The starting design, a 79-residue minibinder, lay against a carboxymuconolactone decarboxylase family protein from an unclassified Bartonella, mainly through its first two helices and the loop joining them. These binding verdicts all rest on predicted structures, and neither the structures nor the outcomes were measured.

Target sequence: MELVETPSILEEMADVAPDLAKFIISFVYGEIYERPHLTSRIRQLATVAIFATLGNARRQLKFHLTSALNIGCSPAELIEVMIQLALYAGFPAALNSVFAAKEVFDEKN

Starting binder: NLSEEQIAKIILSVGEQLGNEEAIKVIVRRVKKYQKEKGGISLEEFKEIIKKALKKLKISSEDVKKVVERILKLFKKEQ

Binder helix 1 ran along the target's N-terminal region, with Ala8, Ile11 and Leu12 gathered around target Ile25. The connecting loop hydrogen-bonded to target Ser67 and Asn70, helix 2 covered target Tyr29 and Tyr33, and helix 4 reached target Glu11. All mutations were in the binder.

Changing serine 13 to asparagine was predicted to disfavour binding. Asparagine kept the hydrogen bond to target Glu11 but no longer packed against it, suggesting that the smaller serine fitted better.

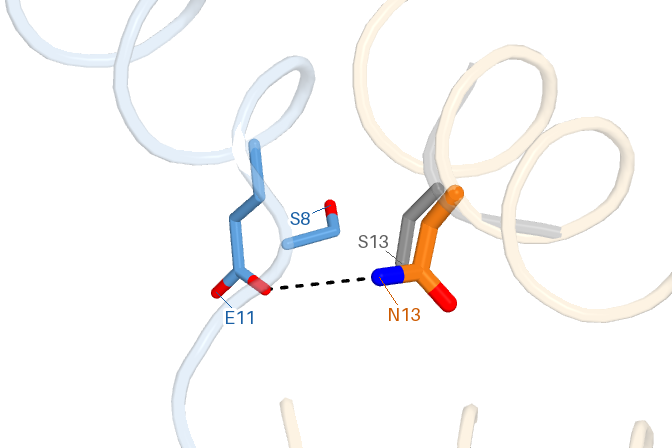
Serine 13 to asparagine near target Ser8 and Glu11, with the old side chain gray, the new one orange and target residues blue. Each close-up shows one of several predicted models, with close polar atoms joined by dashes; the text counts only contacts that most of the models share.

Alanine 8 to tyrosine with glycine 19 to leucine made the binder less potent in the model. Tyr8 kept alanine's partners. Leu19 reached target Phe63 and Thr66 but lost the backbone hydrogen bond to Ser67, while binder Glu5 lost its salt bridge to target Lys22. Either larger side chain could have been responsible.

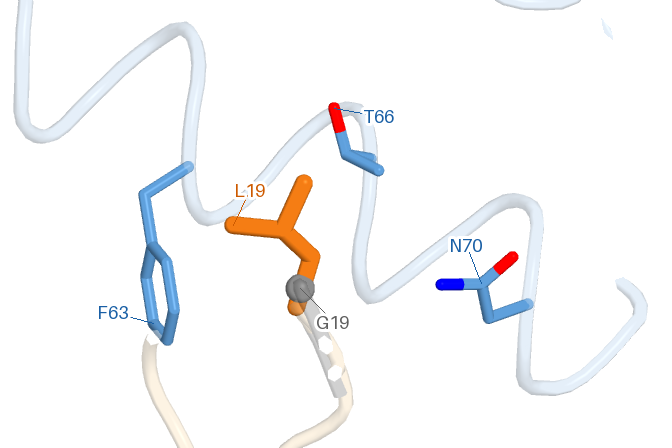
Glycine 19 to leucine beside target Phe63, Thr66 and Asn70.

Leucine 12 to lysine with glutamate 16 to glutamine had a strongly unfavourable predicted effect. No reliable docked arrangement emerged. Leu12 had sat among target Leu10, Ala21 and Ile25, an inhospitable place for a charge, although altering Glu16, which hydrogen-bonded to target Ser8 and the adjacent backbone, may also have mattered.

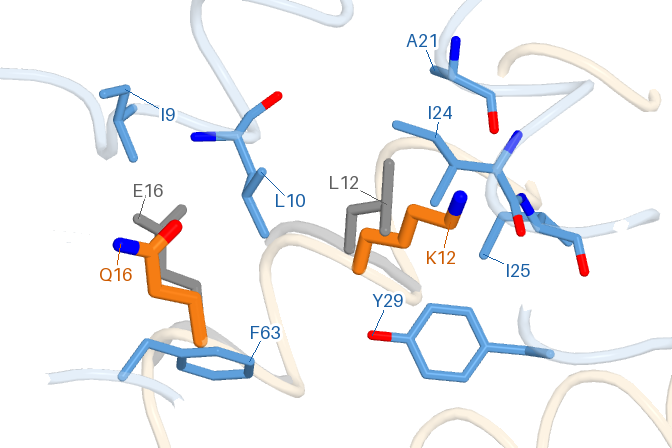
Leucine 12 to lysine and glutamate 16 to glutamine, laid onto the earlier pose near target Leu10, Ala21 and Ile25.

Glycine 15 to isoleucine with lysine 25 to threonine left predicted affinity about the same. Where glycine had only grazed target Phe63, isoleucine met Leu10, Tyr29 and Phe63. Thr25 stayed against target Tyr33 but lost lysine's hydrogen bond to Ser40. Gains and losses may have cancelled, and the baseline stood.

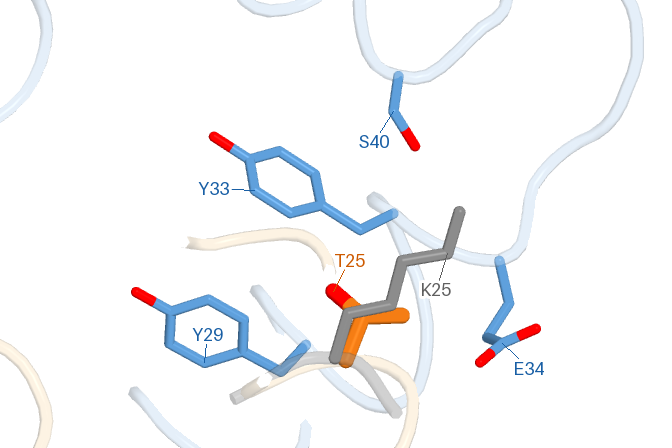
Lysine 25 to threonine among target Tyr29, Tyr33, Glu34 and Ser40.

With valine 28 to threonine, the modelled interaction was essentially unaffected. The similarly shaped threonine rested on target Ile25 and Tyr29 just as valine had, and valine was retained.

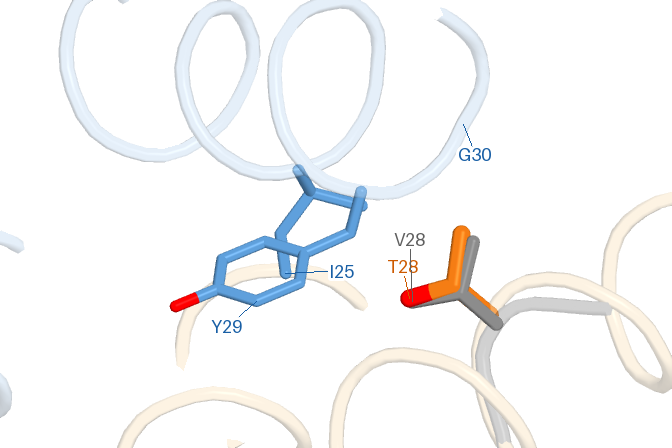
Valine 28 to threonine beside target Ile25, Tyr29 and Gly30.

Glutamate 21 to alanine rendered the binder more potent in the prediction and became the baseline. Glutamate, in helix 2, had hydrogen-bonded to target Tyr29, Tyr33, Gln44 and His64. Alanine gave these up, keeping only the packing on Phe63 and the backbone bond to Ser67. Stripping water from a carboxylate in this partly aromatic pocket probably cost more than its hydrogen bonds repaid.

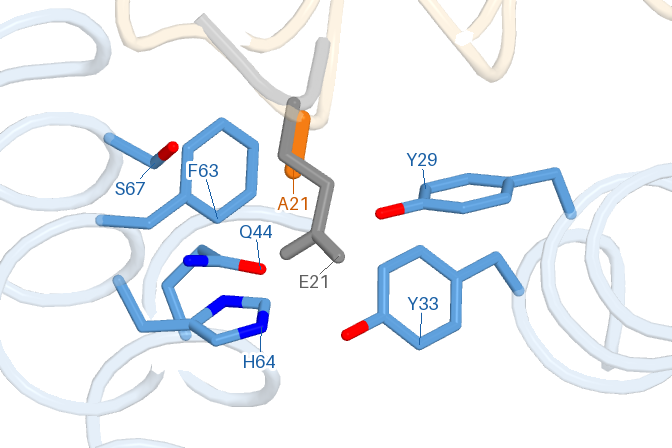
Glutamate 21 to alanine among target Tyr29, Tyr33, Gln44, Phe63, His64 and Ser67.

For asparagine 20 to leucine with isoleucine 24 to valine, the computed effect was very unfavourable. The complex could no longer be placed with confidence. Asn20's backbone had bonded to target Ser67 and Ile24 had leaned on target Tyr29, so a disturbed loop or thinner packing could explain it.

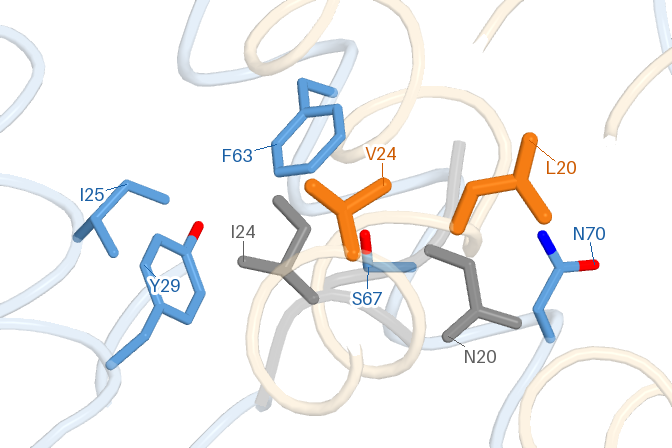
Asparagine 20 to leucine and isoleucine 24 to valine, laid onto the earlier pose near target Tyr29, Phe63 and Ser67.

Valine 67 to alanine did little to predicted affinity and was not kept. Neither side chain at this helix 4 position touched the target consistently, and a new salt bridge from binder Lys77 to target Glu11 brought no evident benefit.

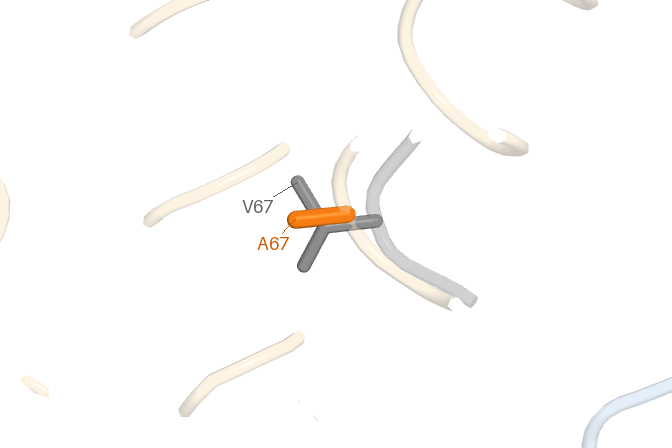
Valine 67 to alanine, with no target residue close enough to draw.

Under lysine 73 to arginine with leucine 74 to isoleucine, the predicted interaction was favoured, and both joined the baseline. Lysine had merely brushed target Glu5. Arginine packed against it, hydrogen-bonded to the Val4 backbone and formed a salt bridge with Glu11, while Ile74 kept leucine's contact with Glu11. Arginine's broad charged head suited this acidic stretch, but neither mutation was tested alone.

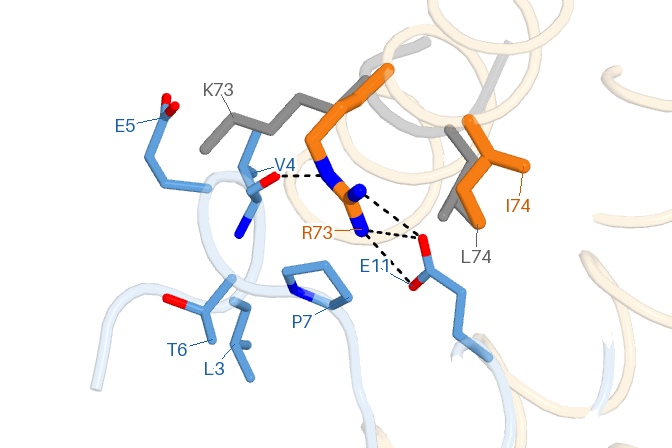
Lysine 73 to arginine and leucine 74 to isoleucine near target Val4, Glu5 and Glu11.

Lysine 9 to leucine raised the modelled potency and was carried forward. Lysine, in helix 1, had touched target Glu11 and Ala14 and paired with Asp15. Leucine instead nestled among Leu10, Met13, Ala14, Pro18 and Ala21, and binder Leu12 picked up target Ile9 and Ile24 while leaving Leu10. Covering this nonpolar patch apparently outweighed the salt bridge.

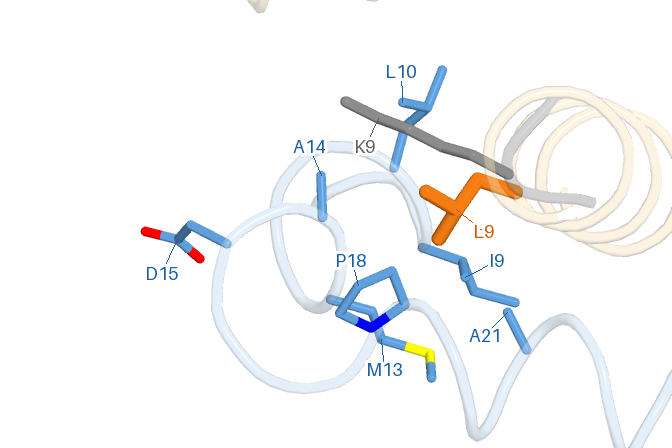
Lysine 9 to leucine near target Leu10, Met13, Ala14, Asp15, Pro18 and Ala21.

Glutamine 17 to leucine was computed to be highly unfavourable for binding. Glutamine had rested on target Val4 and hydrogen-bonded to its backbone, whereas leucine found no stable partner. The amide may have helped pin down the target's N-terminal tail, which hydrocarbon could not do in the same way.

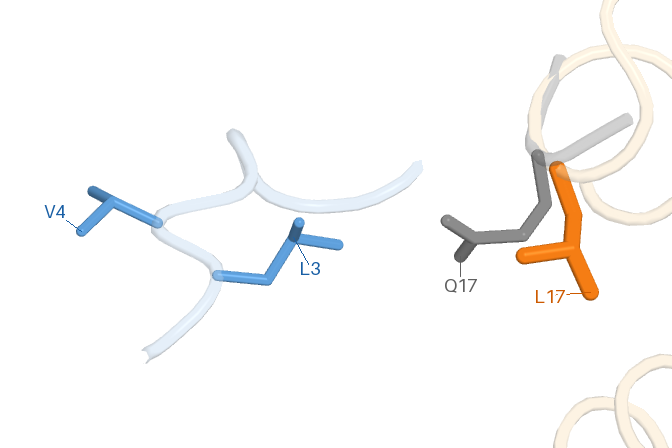
Glutamine 17 to leucine beside target Leu3 and Val4.

Isoleucine 11 to tryptophan with isoleucine 24 to leucine sharply weakened predicted affinity. The isoleucines had lain against target Ile25 and Tyr29 respectively, and the mutant gave no trustworthy binding mode. The bulky indole or the shifted branch point may have spoiled a close fit.

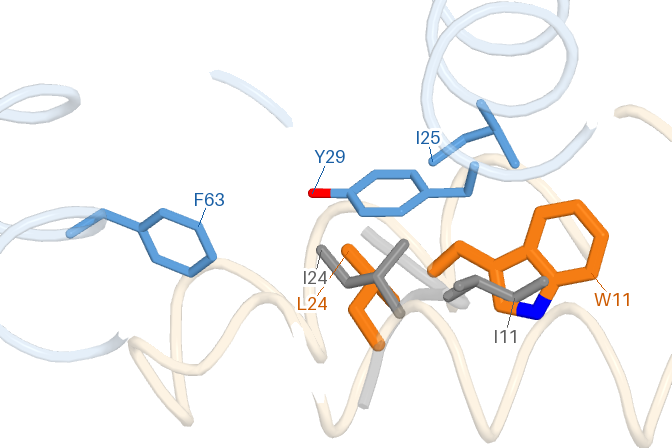
Isoleucine 11 to tryptophan and isoleucine 24 to leucine near target Ile25, Tyr29 and Phe63.

With glutamate 16 to glutamine and phenylalanine 75 to leucine, the modelled interaction was heavily disfavoured. In this baseline, Glu16 formed a salt bridge with target Arg59. Glutamine exchanged it for bonds to the backbone of Pro7 and Ile9, while the shorter Leu75 lost phenylalanine's contact with target Leu10. Both mutants carrying Gln16 had now fared much worse, though each included another mutation.

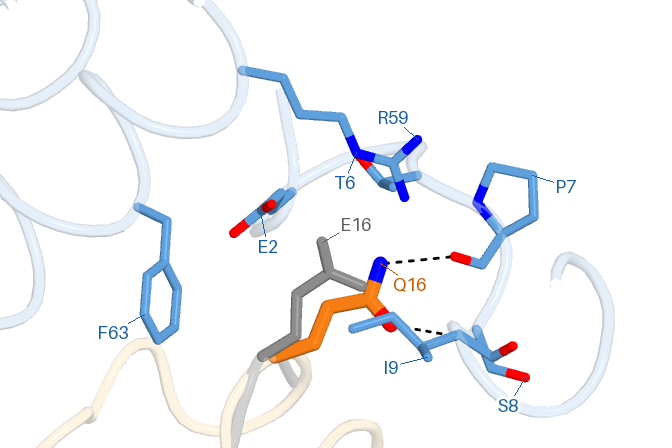
Glutamate 16 to glutamine near target Pro7, Ser8, Ile9 and Arg59.

Asparagine 20 to aspartate made the binder neither more nor less potent in the prediction, so asparagine stayed. Both only skimmed target Phe63, Ser67 and Asn70, presumably leaving the added charge in solvent.

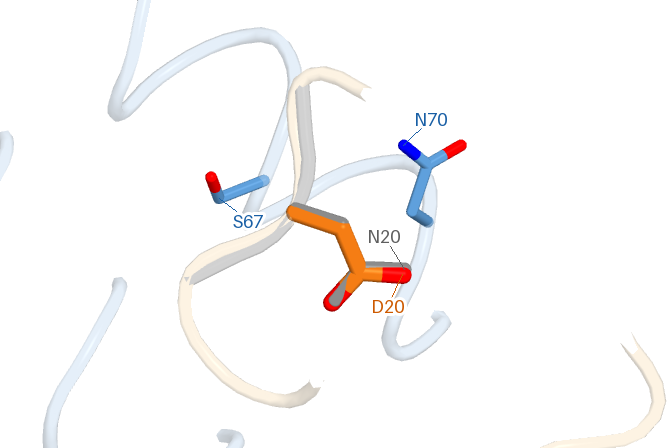
Asparagine 20 to aspartate beside target Ser67 and Asn70.

Leucine 9 back to lysine, with aspartate 63 to asparagine, had an unfavourable predicted effect. Lysine regained target Asp15 but abandoned most of the nonpolar patch, consistent with the earlier single mutation. Asn63 also traded aspartate's backbone hydrogen bond to target Met1 for contact with Leu3, which may have contributed.

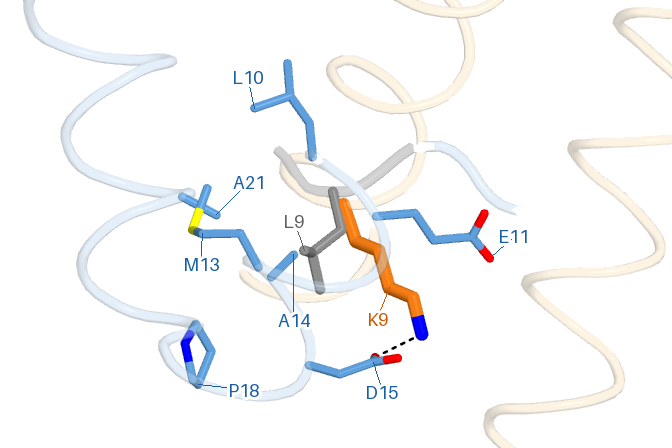
Leucine 9 to lysine near target Leu10, Glu11, Met13, Ala14, Asp15 and Pro18.

Glutamate 5 to phenylalanine with glutamine 17 to methionine greatly reduced predicted affinity. Phe5 still touched target Pro18 but lost the salt bridge to Lys22. Met17 lost the bond to target Val4 and scarcely reached Leu3. This echoed leucine at position 17, although the blame could not be divided.

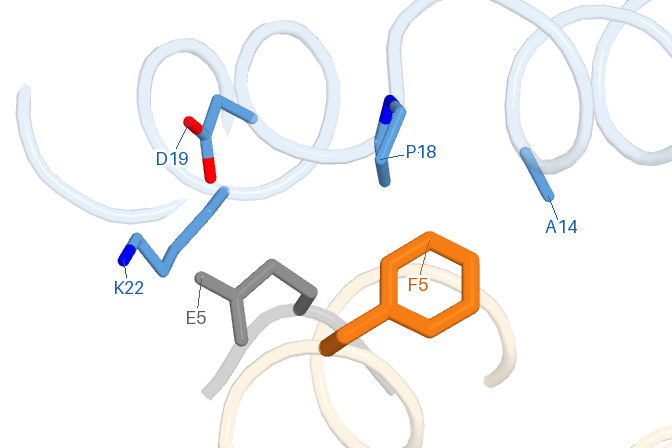
Glutamate 5 to phenylalanine near target Ala14, Pro18, Asp19 and Lys22.

Valine 28 to threonine, repeated on the newer baseline, again left the modelled interaction much as it was. Threonine kept target Ile25 but lost Tyr29, while binder Ile24 gained target Phe63. Valine remained.

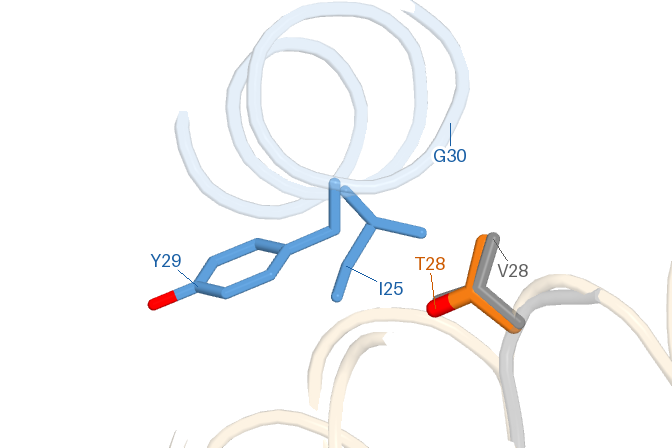
Valine 28 to threonine next to target Ile25, Tyr29 and Gly30.

The best design combined lysine 9 to leucine, glutamate 21 to alanine, lysine 73 to arginine and leucine 74 to isoleucine. It was predicted to bind far better than the start, with a confidently modelled interface, although Arg73 was no longer among its steady contacts.

Final binder: NLSEEQIALIILSVGEQLGNAEAIKVIVRRVKKYQKEKGGISLEEFKEIIKKALKKLKISSEDVKKVVERILRIFKKEQ

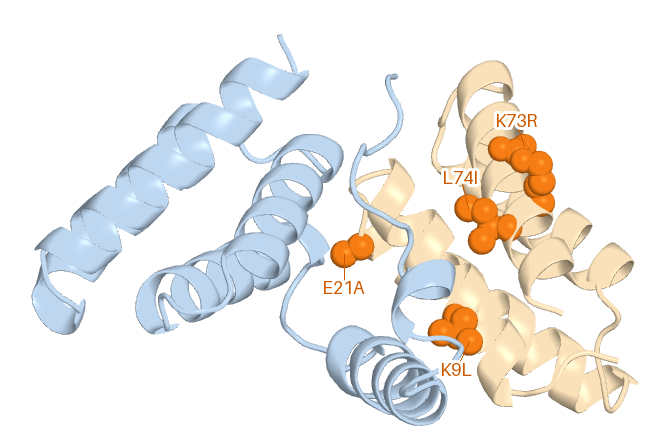
The final complex, with the target pale blue, the binder pale orange and side chains differing from the start as orange spheres.

Against this target, the predictions favoured leucine at binder position 9, covering the patch around target Met13 and Pro18, and a small, uncharged alanine at 21 against target Phe63. Aliphatic residues at 11, 12 and 24 carried the packing on target Ile25 and Tyr29, while Phe75 covered target Leu10. The Arg73 and Ile74 pair was preferred beside the target's acidic N-terminal region.

Among polar contacts, the predictions most clearly favoured Gln17 bonding to the target's backbone, and preferred serine to asparagine at 13. Evidence from double mutants also supported keeping Glu5 and Glu16 opposite target Lys22 and Arg59, and Gly19 beside target Ser67. Positions 20, 28 and 67 tolerated conservative changes. The models argued against charge at 9 or 21 and hydrophobic replacements at 17 and, less certainly, against charge at 12, large aromatics at 8 or 11, and reshaping Ile24.